Target, a UBP-type domain-containing protein from the Terrabacteria group: MGEAREVEPSTTEGCEDCLRTGGTWVHLRECLSCGHIGCCDSSPNRHAAAHARAESGHDLARSFEPGEDWAWCYADQLLLLPVR

Starting design, a 94-residue minibinder: QKKHLYPIILNKKDIKELAKILAKLYKKYGKAKTESEIIELLNPNYGTPYYEFPKSEEFEKGMKRVLKKLRKKLSKNVREALEYFIEKWKELNQ

Predicted starting complex, target first:
């Protein structure tokens, strides 16, 4: 959070790709580069991981679930935790 | 990079070390889980491990005891992750 501001989520309604296509999701992730809201790897479509693969440099996503404040780096498979 | 928001960074080695610790605590104070099951929980695209932590205060105390006994043997990031998990345990069970 030093230089980086919280990224505005693209939607608060669900996985934006699933909403467009009629799919379902389990949990949501927010891309910390652009605010894309995608579904997690427990979901049928795994749109958050697909976004990270498709968009160069968009390696980090945070949980978009209430009460969760961790993040994940898809490129390096890193668990990212805030200081409490 | 969002390092300032997330100063605690756990690579695969750290995640495996953390999973070994948690597996022992689950076996002792909760419903047993294998190391592999815990590694999947620590991959946040599948789950959120602290919502599945045993509600027993002995689980929280177990994490504190690991920090006290093994501080110099644990990597810095694993120590900090355990401190984070202790705080999340308190948030969910207070």
């Amino acid at each position: 959070m030093g230089e980086a501001r919280e990224v505005e989520p693209s939607t608060t309604e669900g996985c934006e790709d699933c909403l467009r296509t009629g799919g379902t999701w389990v949990h949501l992730r927010e891309c910390l580069s652009c605010g894309h809201i995608g579904c997690c790897d427990s979901s049928p479509n795994r749109h958050a991981a697909a976004h990270a693969r498709a968009e160069s440099g968009h390696d980090l996503a945070r949980s978009f679930e209430p009460g969760e404040d961790w993040a994940w780096c898809y490129a390096d498979q890193l668990l990212l935790l805030p200081v409490r | 990079q969002k390092k300032h928001l997330y100063p605690i960074i756990l690579n695969k080695k750290d995640i495996k070390e953390l999973a070994k610790i948690l597996a022992k605590l689950y076996k002792k104070y909760g419903k047993a889980k294998t190391e592999s099951e815990i590694i999947e929980l620590l991959n946040p695209n599948y789950g959120t491990p602290y919502y599945e932590f045993p509600k027993s205060e002995e689980f929280e105390k177990g994490m504190k005891r690991v920090l006290k006994k093994l501080r110099k043997k644990l990597s810095k990031n694993v120590r900090e992750a355990l401190e984070y998990f202790i705080e999340k345990w308190k948030e969910l069970n207070q």

The site centered on the target strand Q77–L81. Binder I8 and L10 paired with its backbone, while binder loop residues 43–51 lay near target D41, E68, W70 and W72, and binder helix 4 faced target D69 and R84. All structures and effects here were computed, by modelling each complex and comparing the interfaces, and none was measured. Below, substituted residues belong to the binder, and the residues they contact belong to the target.

## Design 1: N11S and Y51F

N11 grazed L78, while Y51 packed on E68 and hydrogen-bonded to the P66 backbone. Predicted binding hardly changed. S11 stayed marginal, and F51, lacking the hydroxyl, lost the bond and only brushed E68, suggesting that bond was dispensable. The starting design remained the current lead.

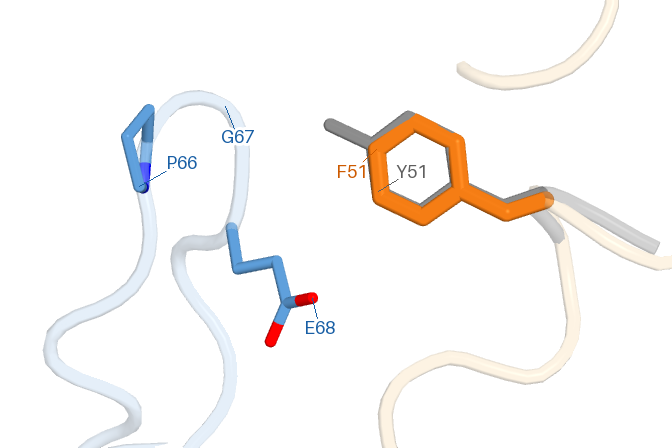
Y51F near target P66, G67 and E68, with the old side chain gray, the new one orange and target residues blue. Each close-up shows one of several predicted models, with close polar atoms joined by dashes; the discussion ignores those that don't recur across predictions.

## Design 2: L10M

L10 paired with the L79 backbone and packed against L79 and L81. The substitution was predicted to weaken binding and was dropped. M10 kept its hold on L79 but lost L81. Branched leucine probably fitted between the target's leucines better than flexible methionine.

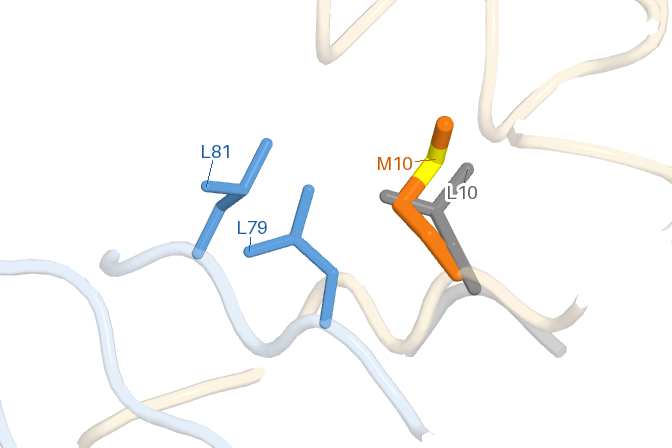
L10M beside target L79 and L81.

## Design 3: I8V

I8 met L81 through both backbone hydrogen bonding and side-chain packing. Shortening it made no real difference to predicted binding, so the lead stood. V8 preserved both interactions, as might be expected of another β-branched, strand-friendly residue.

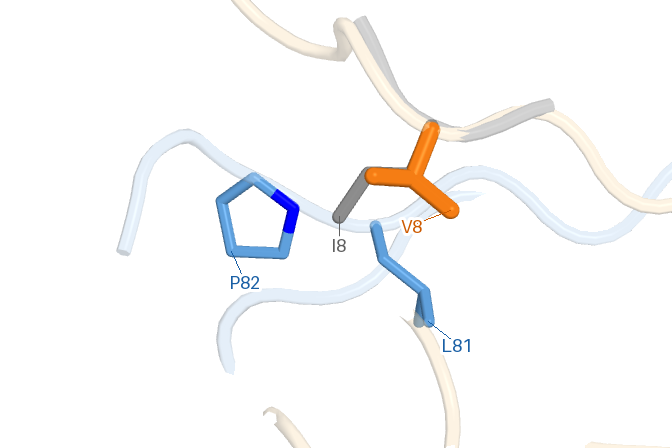
I8V beside target L81 and P82.

## Design 4: A81M and E87D

In helix 4, A81 barely reached the target's L81, and E87 rested against R84. The pair was predicted to weaken binding severely and was discarded. The model could no longer place the binder reliably, leaving no contacts to interpret. Crowding by methionine was one possible cause, but the shorter aspartate could also have contributed.

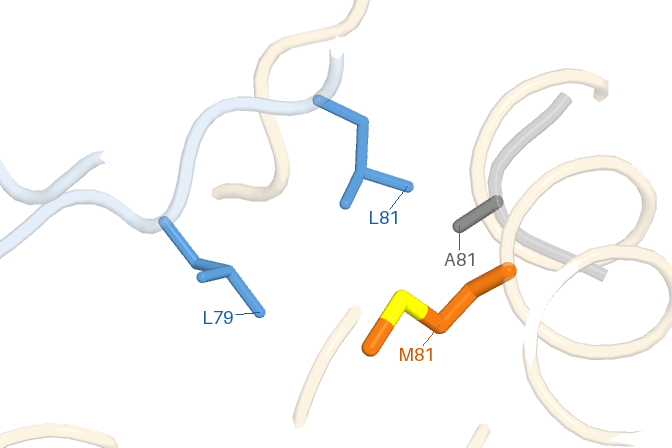
A81M with target L79 and L81.

## Design 5: N43S

N43 packed against W72. Serine here was predicted to strengthen binding, and this became the current lead. S43 only skimmed W72, and binder L42 gained packing on L79, though binder P44 and N45 each lost some contact. The smaller residue may have let the loop settle differently, but the contacts did not clearly explain the gain.

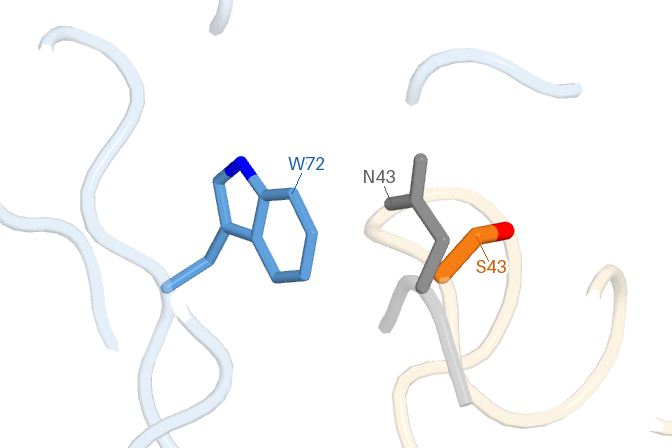
N43S next to target W72.

## Design 6: K3S

K3 had no lasting contact with the target. Predicted binding stayed level, and the substitution was not kept. S3 was equally uninvolved, consistent with a position outside the interface in this pose.

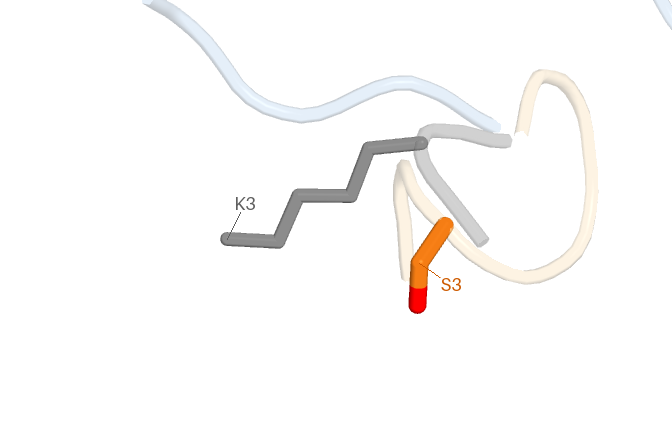
K3S, with the old binder laid onto the new pose and no target residue close enough to draw.

## Design 7: Y46W

In the current lead, Y46 packed on H27. The larger ring was predicted to be roughly neutral, so tyrosine stayed. W46 covered V26 as well as H27 and made a backbone hydrogen bond to R29, but the added contact brought no evident advantage.

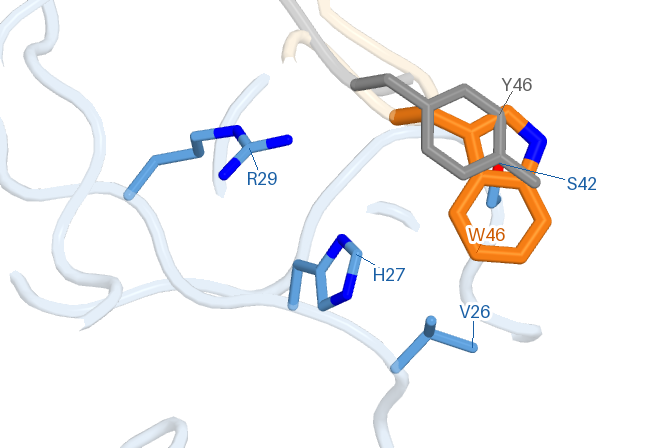
Y46W among target V26, H27, R29 and S42.

## Design 8: Y50R and A81Y

Y50 hydrogen-bonded to the G67 backbone, and A81 lay just within reach of the target's L81. Together the substitutions were predicted to weaken binding sharply, and neither was retained.

R50 merely grazed P66–E68. Y81 packed on L79 and L81, while binder L10 lost its packing on both and binder L42 lost L79. The bulky ring plausibly displaced existing hydrophobic contacts. That would fit design 4, although neither design changed position 81 alone.

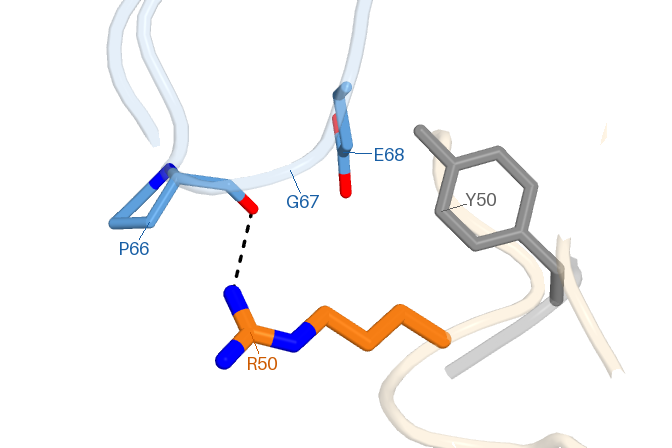
Y50R near target P66, G67 and E68, with the old binder laid onto the new pose.

## Design 9: K3H and P44S

K3 was still free of steady contacts, whereas P44 packed on W72 and Y74 and made a backbone hydrogen bond to R29. The predicted effect was negligible, leaving the lead unchanged. H3 brushed L60. S44 kept the aromatic contacts and traded the R29 bond for one to D41, perhaps an even exchange.

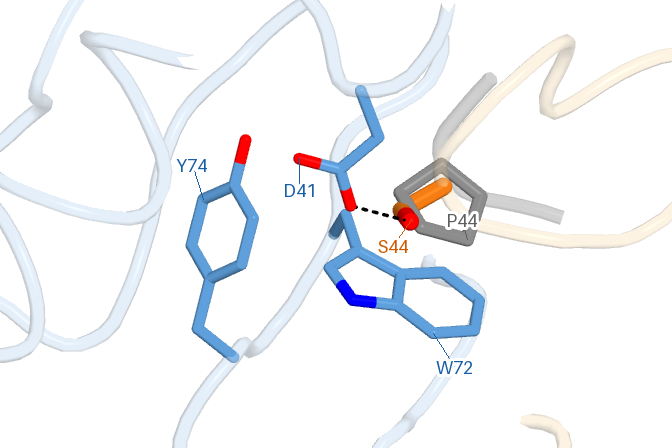
P44S with target D41, W72 and Y74.

## Design 10: Y6M and Y51E

Y6 nestled among W70, A71 and L80–P82, while Y51 bonded to the P66 backbone and packed on E68. Weaker binding was predicted, so both tyrosines stayed.

M6 only grazed V83, E51 had no steady partner, and binder P7 and I9 lost some of their original packing. Removing a well-embedded ring at position 6 could explain this, but so could placing a carboxylate near the acidic E68.

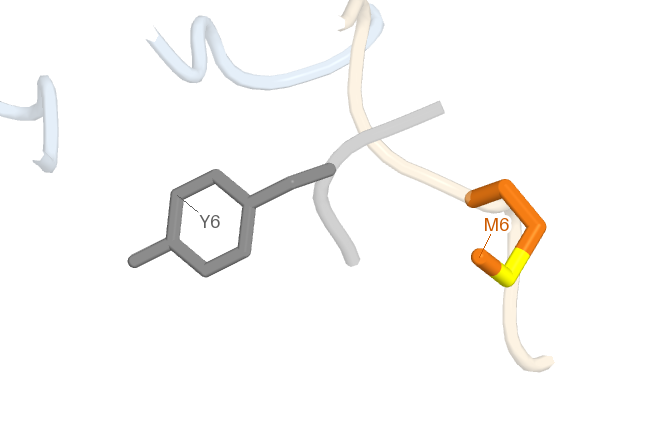
Y6M, with the old binder laid onto the new pose and no target residue near enough to show.

## Design 11: Y46M

This returned to Y46, which lay against H27. Methionine was predicted neither to strengthen nor to weaken binding appreciably, and was not adopted. M46 packed on V26 and made a backbone hydrogen bond to H27. Together with design 7, this suggested a position that accepted varied large side chains.

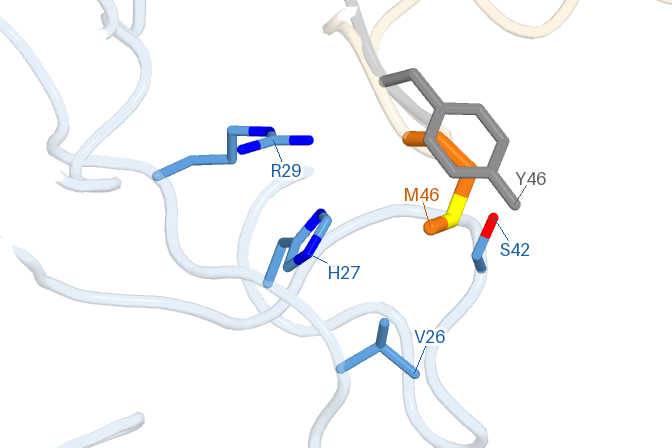
Y46M among target V26, H27, R29 and S42.

## Design 12: K2L

K2 rested on L32. With leucine there, predicted binding was about the same, and the lead held. L2 only brushed L60, so the extra hydrophobicity apparently found little to bury against.

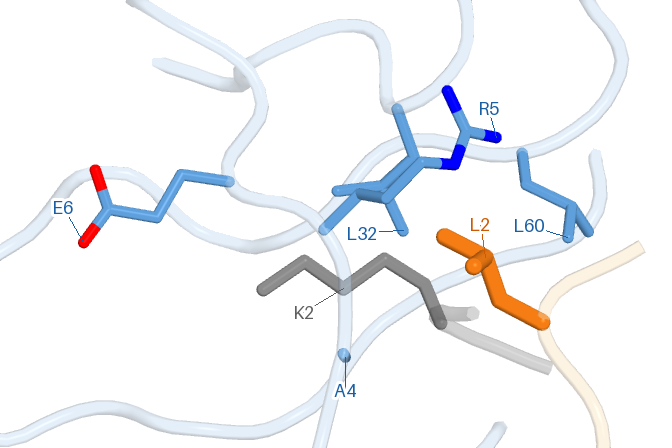
K2L near target A4, R5, E6, L32 and L60.

## Design 13: L5I and I15R

L5 lightly touched L81 and P82, and I15 packed on W72. The combination was predicted to strengthen binding and became the current lead.

R15 packed along W72 and L79 and hydrogen-bonded to the Q77 backbone, a good use of arginine's long aliphatic stem and polar tip. I5 packed on E3, and the binder's N-terminus now paired with the target's, binder K2 bonding to the E6 backbone and binder H4 to that of A4. Isoleucine's strand preference may have encouraged this, but neither substitution was tested alone.

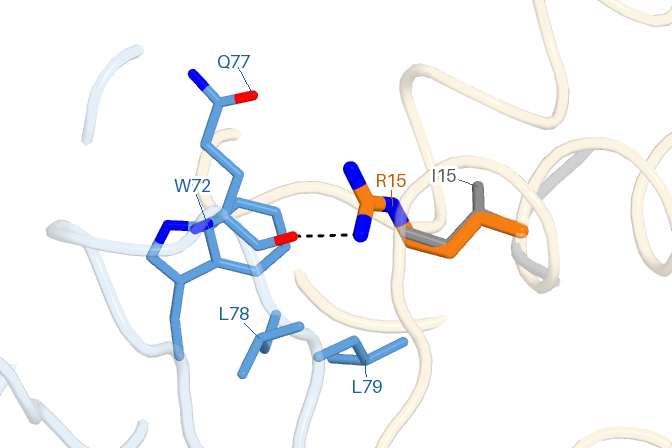
I15R with target W72, Q77, L78 and L79.

## Design 14: K2L and H4N

K2 now paired with E6, while H4 paired with A4 and packed on E6 and R62. Replacing both was predicted to weaken binding, so they were left as they were.

L2 shifted to M1, N4 lost steady contact, and binder Y6 lost its backbone bond to G2. The N-terminal pairing seemed to have come apart. K2L had been neutral before that pairing existed, so the loss could not be pinned on H4N alone.

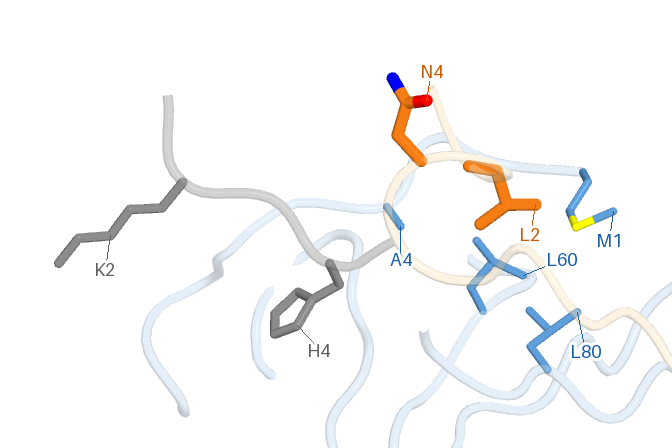
H4N and K2L near target M1, A4, L60 and L80, with the old binder laid onto the new pose.

## Design 15: K88F

K88 formed a salt bridge with D69 and bonded to the G67 backbone, but sat close to the positive R84. Predicted binding barely moved, and lysine was retained. F88 gave up the polar interactions and packed on R84. That packing and relief from charge repulsion may have offset the loss.

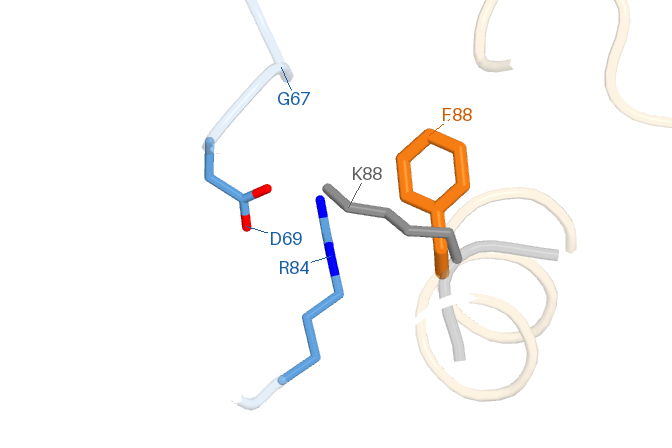
K88F with target G67, D69 and R84.

## Design 16: N11D

N11 skimmed Q77 and L78. Adding a negative charge left predicted binding essentially unchanged, and the lead stood. D11 made the same faint contacts, suggesting, like design 1, a peripheral position.

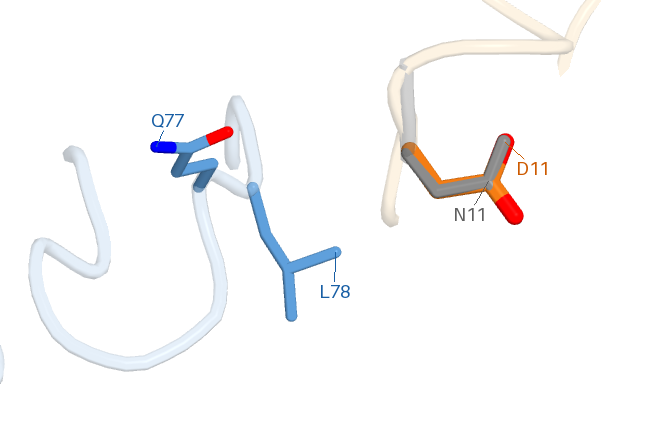
N11D beside target Q77 and L78.

## Design 17: K3Y

K3 now formed a salt bridge with E3 and packed on R5. No clear change in binding was predicted, so it remained lysine. Y3 lost the bridge but packed on A4 and R5 and hydrogen-bonded to R5, apparently a comparable trade.

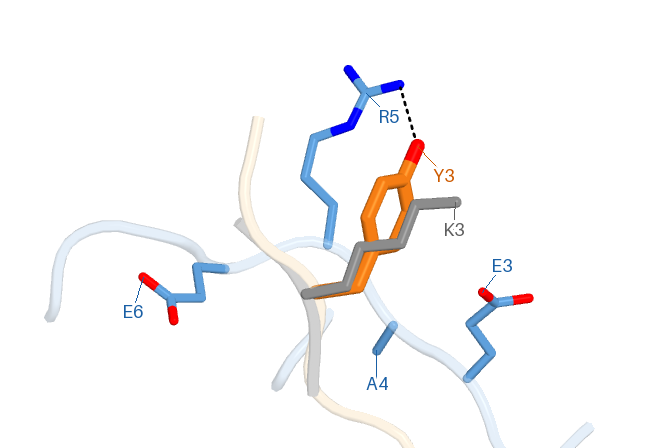
K3Y alongside target E3, A4, R5 and E6.

## What the target favors

The best design overall was design 13, carrying L5I, I15R and N43S, and it was predicted to bind much more strongly than the start.

Final sequence: QKKHIYPIILNKKDRKELAKILAKLYKKYGKAKTESEIIELLSPNYGTPYYEFPKSEEFEKGMKRVLKKLRKKLSKNVREALEYFIEKWKELNQ

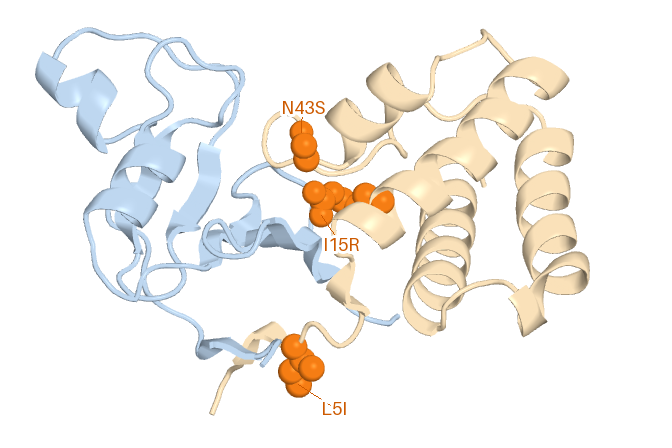
The final complex, target pale blue and binder pale orange, with side chains that differ from the start as orange spheres.

The predictions favored backbone pairing along two target stretches, G2–E6 and L79–L81. On the binder, that went with keeping K2, H4 and I5 together, a β-branched residue at 8, and leucine rather than methionine at 10. They also favored the aromatic Y6 against target A71 and L80–P82, a small serine at 43, and, alongside I5, a long arginine at 15 reaching across target W72 and L79. Binder Y84, E87 and E91 completed the interface around target D69 and R84, though none was varied alone.

Binder positions 3, 11, 46 and 88 tolerated the alternatives tried without gaining from them. The predictions argued against disrupting the N-terminal pairing and, less certainly because the substitutions came in pairs, against bulk at binder position 81 or replacing binder Y50 or Y51 with charged residues.